The target is a DUF507 domain-containing protein from Candidatus Kerfeldbacteria, possibly a single domain of it: MNGEYESRPDFLKNPGNRLAREIELIMTDVEKSDVPEILHAVTSEIPRVLDEALLSGALTDEQKSEMLRRISDIRQDAGRLPESDEKQMVMGAFRGIQARLGE

The starting binder is a 116-residue nanobody: EVQLVESGGGLVQAGGSLRLFCAASGFISGNGLSAWLRQAPGKRREWVALILGGVTIYYADSVKDRFTISRDNAKNTVSLQMNSLKPEDTAIYFCARQDPSGRLLWGQGTQVTVSS

Folding the sequences together gives this model.
């Protein structure tokens, strides 16, 4: 299926797989320095999917550890974003997501 | 245009407590960011506490265990309970909230001064 992730059988039915996809999408937004998209993702989309994944028990400890490493790398790259109040909120939101995953 | 108004700031002795309030004049999405930031003299604005989505709350290390952020959707308010205040907590405190389009709205700020 050419680029349409919704056609992948069963992949996105698992909340853990949806969370992993949202984390990967932020990498692209950080690479493009698209602060509005990054902000939307870390304040709205990821917290919602994270709550679903944690509530459902869909994440193993190994998956959580891998996601924490990925978010740490993304946050390091996001450090290069132009200084702004929006960037500061993005950085705080990453820390909140990391803390929630580490529980 | 939704407006945010902070209140509850003032002068307090070290070790004291204050509660800040942020009132919104119109609709604010319950799933958007709600946050408190502060700006001390000569420093840039830094986040202090935030609420993401339904249940995710995070605090800056410097205020952890002393400050509590709360959201009351029925009253359309966000508050910051500040306990065990220190002189280094002296700053202008700003409320920030996302409107339904995802844009950040800011209040005008309220001064908190902690004397030794």
């Amino acid at each position: 299926m050419n680029g349409e992730y919704e056609s992948r059988p069963d992949f996105l039915k698992n909340p853990g797989n949806r969370l992993a996809r949202e984390i990967e999408l932020i990498m692209t937004d950080v690479e493009k320095s698209d602060v509005p998209e990054i902000l939307h993702a870390v304040t709205s989309e990821i917290p919602r999917v994270l709550d679903e994944a944690l509530l459902s028990g869909a994440l193993t400890d190994e998956q959580k550890s891998e996601m924490l490493r990925r978010i740490s790398d993304i946050r390091q790259d996001a450090g290069r974003l132009p200084e702004s109040d929006e960037k500061q909120m993005v950085m705080g939101a990453f820390r909140g997501i990391q803390a929630r995953l580490g529980e | 245009e939704v407006q945010l108004v902070e209140s509850g700031g003032g002068l307090v002795q070290a070790g004291g407590s204050l509660r800040l309030f942020c009132a919104a004049s119109g609709f604010i999405s319950g799933n958007g960011l709600s946050a408190w930031l502060r700006q001390a003299p000569g420093k840039r604005r830094e986040w202090v506490a935030l609420i993401l989505g339904g249940v995710t709350i995070y605090y800056a290390d410097s205020v952890k265990d002393r400050f509590t952020i709360s959201r009351d959707n029925a009253k359309n308010t966000v508050s910051l309970q500040m306990n065990s205040l220190k002189p280094e907590d002296t700053a202008i405190y700003f409320c920030a909230r996302q409107d339904p389009s995802g844009r950040l709205l800011w209040g005008q700020g309220t001064q908190v001064t902690v004397s030794s």

The site is mainly helical, with target Thr43 and Pro47 on one stretch and Met89, Gly92 and Gly96 on another. All three CDRs and several framework residues contact it. Numbering is sequential along each chain, not by an antibody scheme. Structures and binding outcomes here are computed predictions, not assay measurements. Each substitution is made in the binder and compared with the baseline, the best design so far.

The first variant is Asn31→Asp + Gly53→Ala. Asn31 in CDR1 only grazes target Thr43, and Gly53 in CDR2 grazes Thr43 and Pro47. Predicted affinity is higher, and the pair enters the baseline. Asp31 forms a backbone hydrogen bond to target Ser44, while Ala53 bonds backbone to backbone with Thr43 and packs against Ser44, Pro47 and Arg48. Either change could account for the gain.

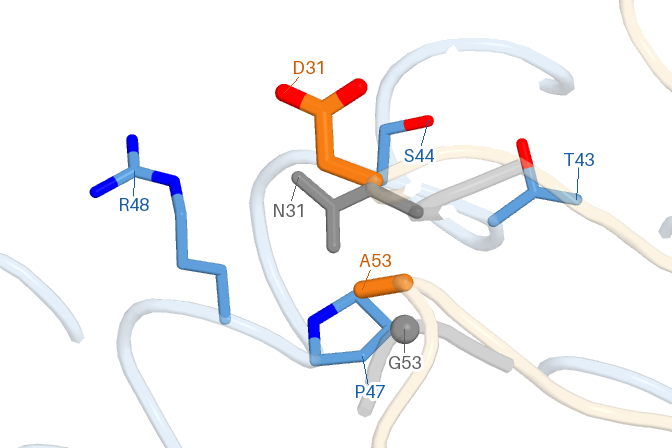
Asn31→Asp + Gly53→Ala beside target Thr43, Ser44, Pro47 and Arg48, with old side chains gray, new ones orange and target residues blue. Each close-up shows one of several predicted models, with close polar atoms joined by dashes; the text goes by what most predictions agree on, which may be fewer bonds.

Tyr58→Ile replaces a CDR2 ring lying against target Arg95, Gly96 and Ala99. Predicted binding is much stronger, and Ile58 is retained. It keeps the Arg95 and Gly96 contacts, while binder Trp47 gains a hydrogen bond to the target Gln88 backbone and binder Leu50 reaches Met89. The compact side chain probably lets its neighbors settle closer to the helix.

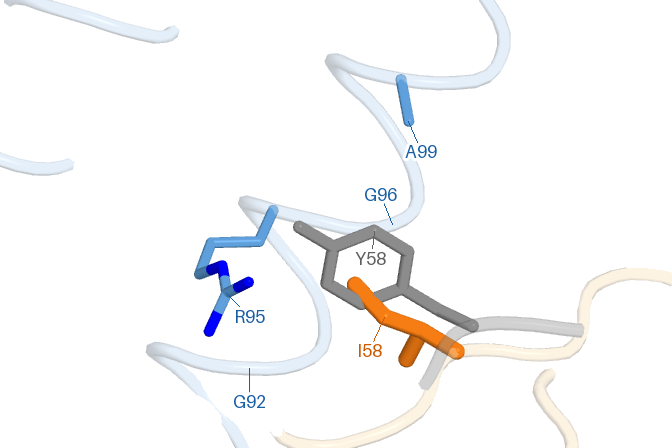
Tyr58→Ile with target Gly92, Arg95, Gly96 and Ala99.

Thr56→Pro alters a CDR2 residue resting on target Gly96. The variant is predicted to bind far worse and is dropped. Pro56 meets target Ala99 and Arg100 instead, and binder Trp47, Leu50 and Leu52 each lose a contact. Proline's constrained backbone may reposition the loop.

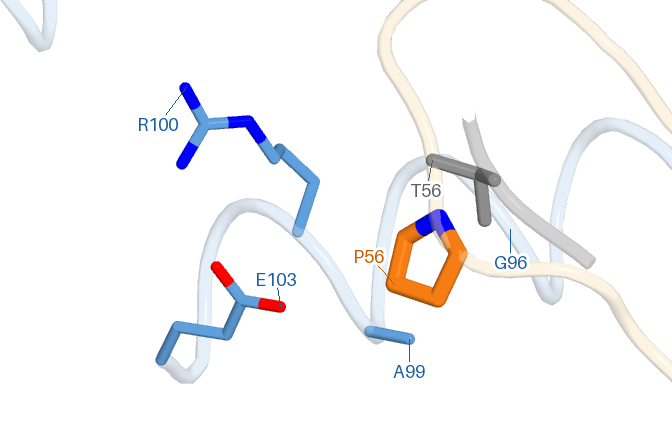
Thr56→Pro with target Gly96, Ala99 and Arg100, the old binder overlaid on the new pose.

In CDR1, Gly32→Trp + Ser34→Lys changes one residue that skims target Ser44 and another with no steady contact. This design is predicted to bind better and becomes the baseline. Trp32 packs against target His40 and Ser44, Lys34 has no stable partner, and binder Asp31 gains a backbone hydrogen bond to Arg48. Added surface or a reshaped loop could contribute, but the two substitutions are not separated.

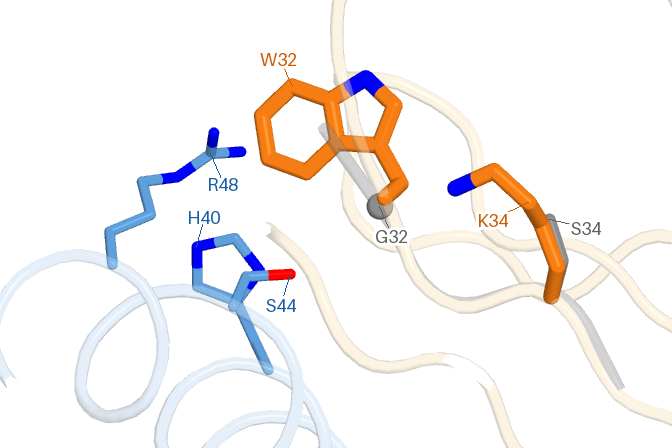
Gly32→Trp + Ser34→Lys near target His40, Ser44 and Arg48.

Leu50→Val shortens a CDR2 side chain that covers target Met89 and Gly92. Predicted affinity is much lower, so Leu50 stays. Val50 makes no steady contact, and binder Trp106 also loses Met89. Valine is apparently too short to fill this nonpolar space.

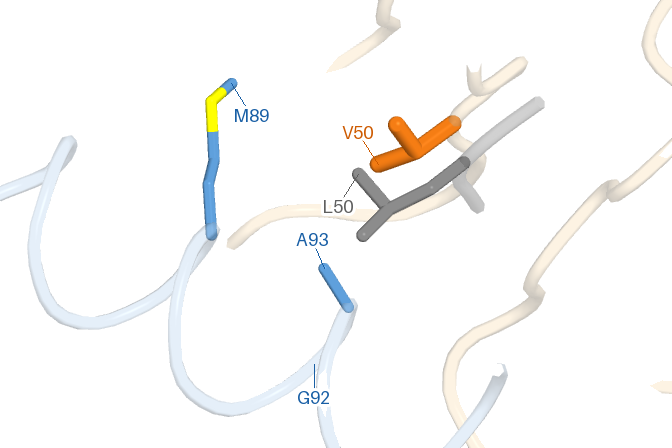
Leu50→Val with target Met89, Gly92 and Ala93.

Ile58→Thr places a hydroxyl where isoleucine meets target Arg95 and Gly96. Predicted binding is about the same, and the baseline keeps Ile58. Thr58 holds only Gly96, but binder Leu50 and Leu52 pick up Ala93 and Ile97, respectively. A compact, branched shape may matter more here than a fully nonpolar surface.

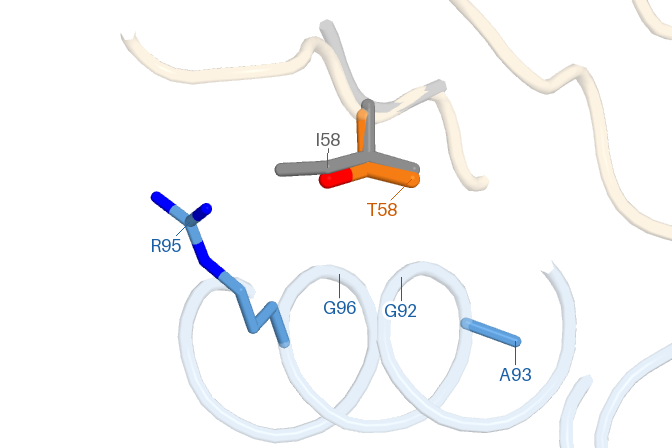
Ile58→Thr with target Gly92, Ala93, Arg95 and Gly96.

Leu33→Gln puts an amide in place of the CDR1 leucine packed against target Thr43. Predicted binding is far weaker, and the change is discarded. Gln33 has no lasting contact, binder Trp32 leaves His40 and Ser44, and Asp31 loses its bond to Arg48. Leucine seems to anchor the surrounding loop.

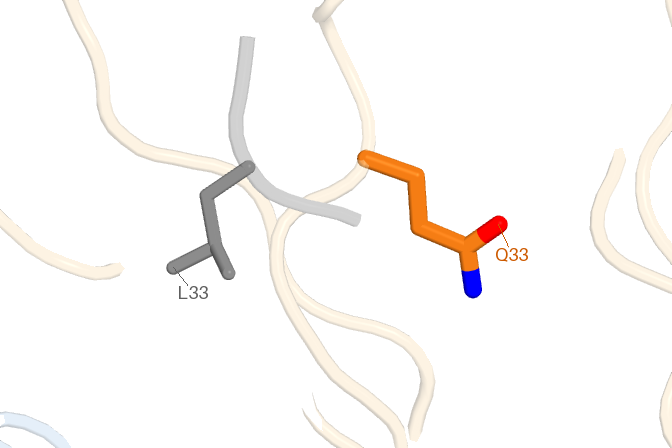
Leu33→Gln, with the old binder overlaid on the new pose and no target residue close enough to draw.

The next variant is Thr56→Ala + Gly102→Pro. In the current baseline, Thr56 packs against target Gly96 and Arg100 and hydrogen-bonds to the latter, while Gly102 in CDR3 has no steady partner. The pair is predicted to bind much worse and is not kept. Ala56 merely brushes Arg100, and Pro102 meets target Pro36 and Glu37. Both the missing hydroxyl and a stiffer CDR3 are plausible causes.

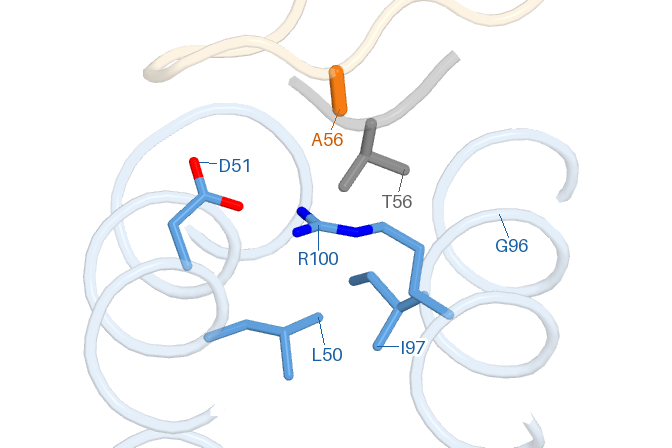
Thr56→Ala with target Gly96, Ile97 and Arg100.

Tyr59→Thr removes a CDR2 ring that has only marginal contact with target Arg95. Predicted affinity is essentially unchanged, and Tyr59 remains. Thr59 makes no steady contact, consistent with a peripheral position.

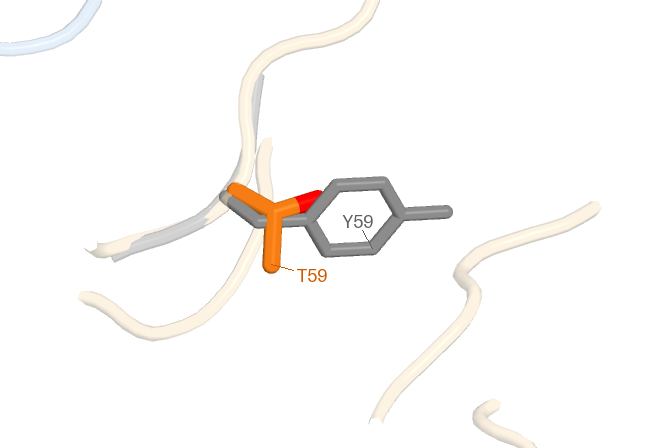
Tyr59→Thr, with no target residue close enough to draw.

Leu52→Val + Thr56→Leu changes two CDR2 residues: Leu52 spans target Thr43, Pro47 and Ala93, and Thr56 engages Gly96 and Arg100. Predicted affinity is far lower, and neither is adopted. Val52 no longer reaches Ala93, while Leu56 packs against Gly96 and Ile97 without the Arg100 hydrogen bond. Either loss could be responsible.

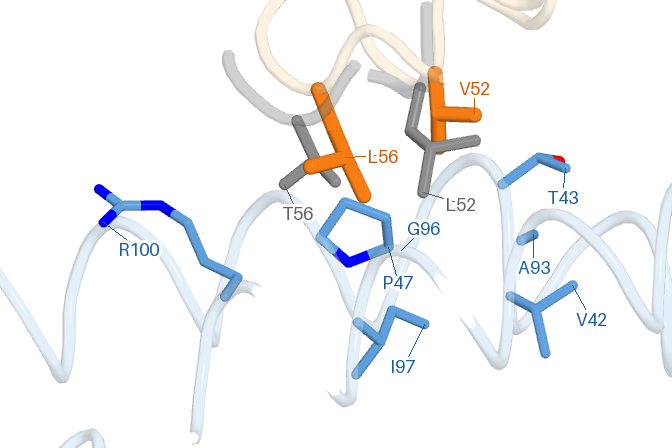
Leu52→Val + Thr56→Leu with target Thr43, Pro47, Ala93, Gly96, Ile97 and Arg100.

Leu33→Lys introduces a charge at the contact with target Thr43. The variant is predicted to bind far worse, leaving the baseline as it is. Lys33 finds no stable partner, and binder Asp31 and Trp32 lose contacts, as they do with glutamine. Binder Lys34 gains hydrogen bonds to Thr43 and Ser44, which suggests that CDR1 rearranges without recovering the lost packing.

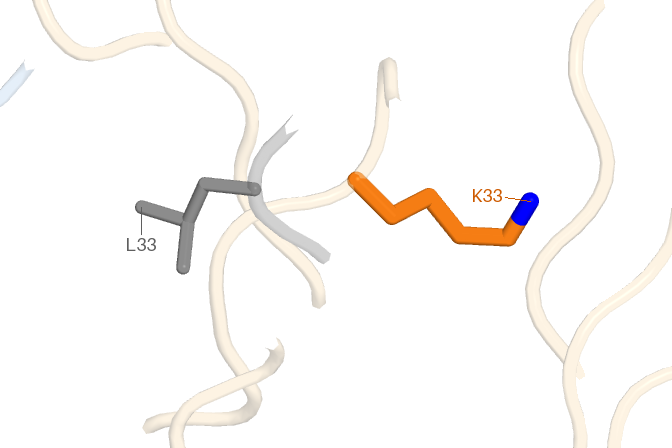
Leu33→Lys, with the old binder overlaid on the new pose and no target residue close enough to draw.

Trp32→His shrinks the ring lying against target His40 and Ser44. Predicted binding is comparable, and Trp32 stays. His32 only skims Ser44 and Arg48, so tryptophan's packing appears dispensable and is unlikely to explain the earlier gain by itself.

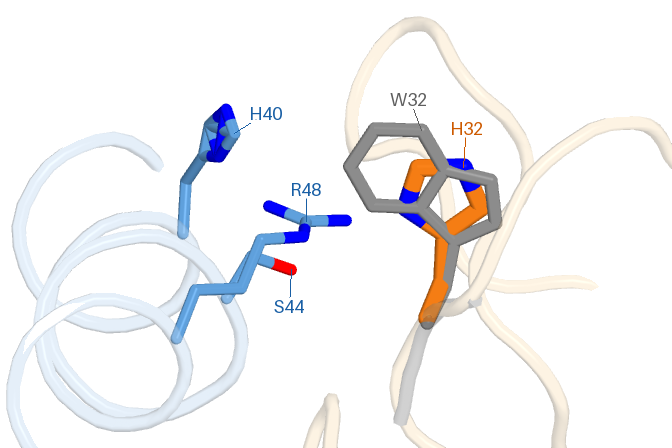
Trp32→His with target His40, Ser44 and Arg48.

Trp32→Ser + Leu33→Thr puts small polar residues where CDR1 covers target His40, Ser44 and Thr43. Predicted binding is much weaker, and the pair is rejected. Ser32 has no steady contact, although Thr33 both touches and hydrogen-bonds to Thr43. Binder Asp31 trades its backbone bond to Arg48 for a salt bridge. The other position 33 variants make the loss of leucine a likely cause, but Ser32 may contribute.

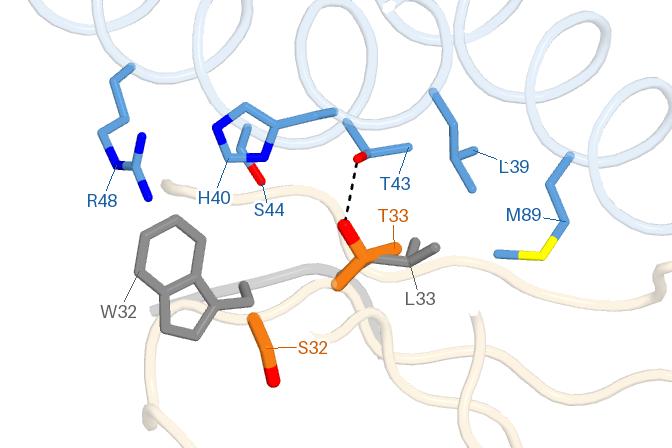
Trp32→Ser + Leu33→Thr with target His40, Thr43, Ser44 and Arg48.

Gly54→Lys adds a positive side chain to a CDR2 position that grazes target Asp51. Predicted affinity is lower, so glycine is retained. Lys54 forms no salt bridge and still only grazes Asp51, while binder Ala53 shifts from Ser44 and Arg48 to Pro47. The turn may depend on glycine's backbone freedom.

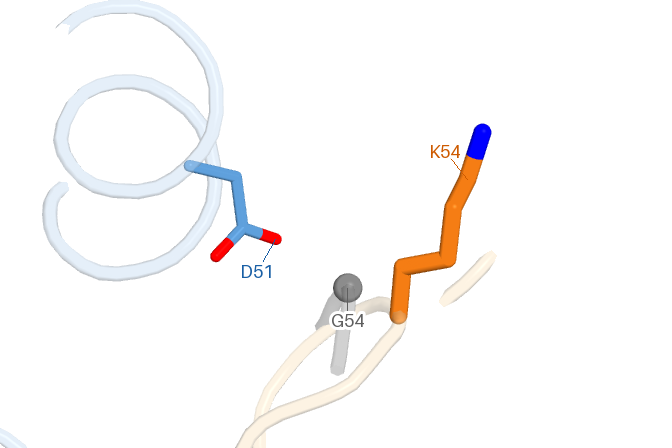
Gly54→Lys with target Asp51.

Leu52→Phe + Ile58→Ala enlarges the residue over target Thr43, Pro47 and Ala93 and trims the one over Arg95 and Gly96. This combination is predicted to bind much worse and is set aside. Phe52 loses Thr43, and Ala58 makes only glancing contact with Gly92 and Gly96. A poorly fitting ring, a gap at position 58, or both may be the reason.

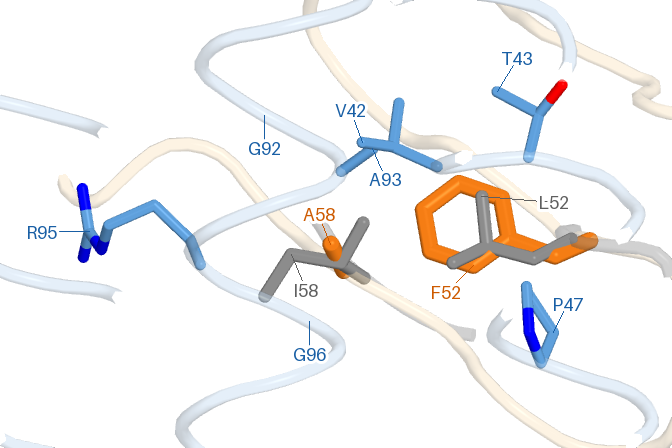
Leu52→Phe + Ile58→Ala with target Thr43, Pro47, Gly92, Ala93, Arg95 and Gly96.

Leu33→Gln + Gly102→Arg replaces the leucine on target Thr43 and the CDR3 glycine that has no steady contact. Predicted binding is weaker, and the baseline stands. Gln33 again lacks a partner, but Arg102 forms a salt bridge with target Glu37, hydrogen-bonds to His40 and packs against Pro36 and His40. The decline is smaller than with Leu33→Gln alone, suggesting that arginine partly compensates.

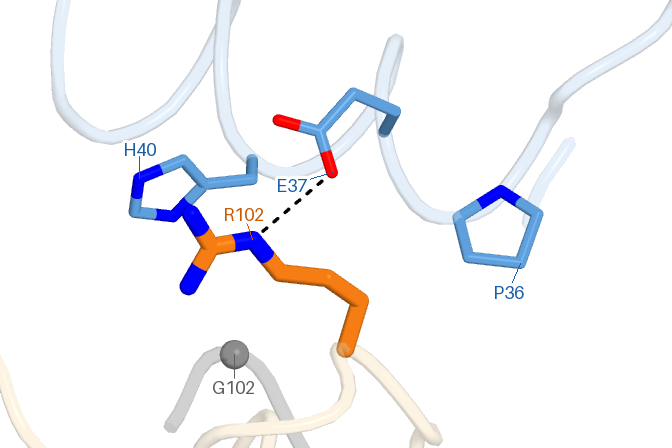
Gly102→Arg with target Pro36, Glu37 and His40.

The best design overall carries Asn31→Asp + Gly32→Trp + Ser34→Lys + Gly53→Ala + Tyr58→Ile. Its interface is modelled with confidence, and its predicted affinity is far higher than that of the starting nanobody.

Its sequence is: EVQLVESGGGLVQAGGSLRLFCAASGFISGDWLKAWLRQAPGKRREWVALILAGVTIIYADSVKDRFTISRDNAKNTVSLQMNSLKPEDTAIYFCARQDPSGRLLWGQGTQVTVSS

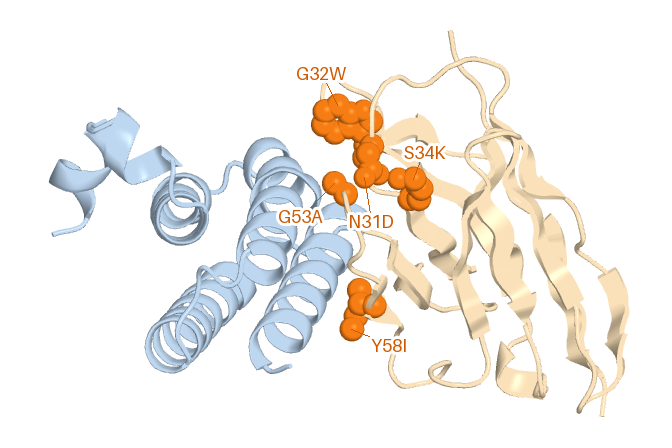
The final complex, with the target pale blue, the binder pale orange and side chains that differ from the start shown as orange spheres.

The predictions favor closely fitted aliphatic side chains at the center of this site. The clearest cases are binder Leu33 on target Thr43 and Leu50 on Met89 and Gly92. Leu52, which bridges Thr43, Pro47 and Ala93, also appears important, although it is only changed in pairs. Over target Arg95 and Gly96, position 58 does best with a compact, branched residue such as isoleucine or threonine. In CDR2, the models also favor Gly54 and Thr56, which hydrogen-bonds to target Arg100, with Ala53 close against the Thr43 helix.

Untested but present in the final model are the contacts of binder Leu37, Trp47, Leu104 and Trp106 around target Met89, and the salt bridges from binder Arg45 to Asp85 and Asp61 to Arg95. Position 32 tolerates tryptophan or histidine, and position 59 tyrosine or threonine. Arginine at 102, facing target Glu37, is promising but untried alongside Leu33. The predictions argue against long polar or charged residues at 33, a shorter side chain at 50, lysine at 54, proline at 56 and the bulk of tyrosine at 58.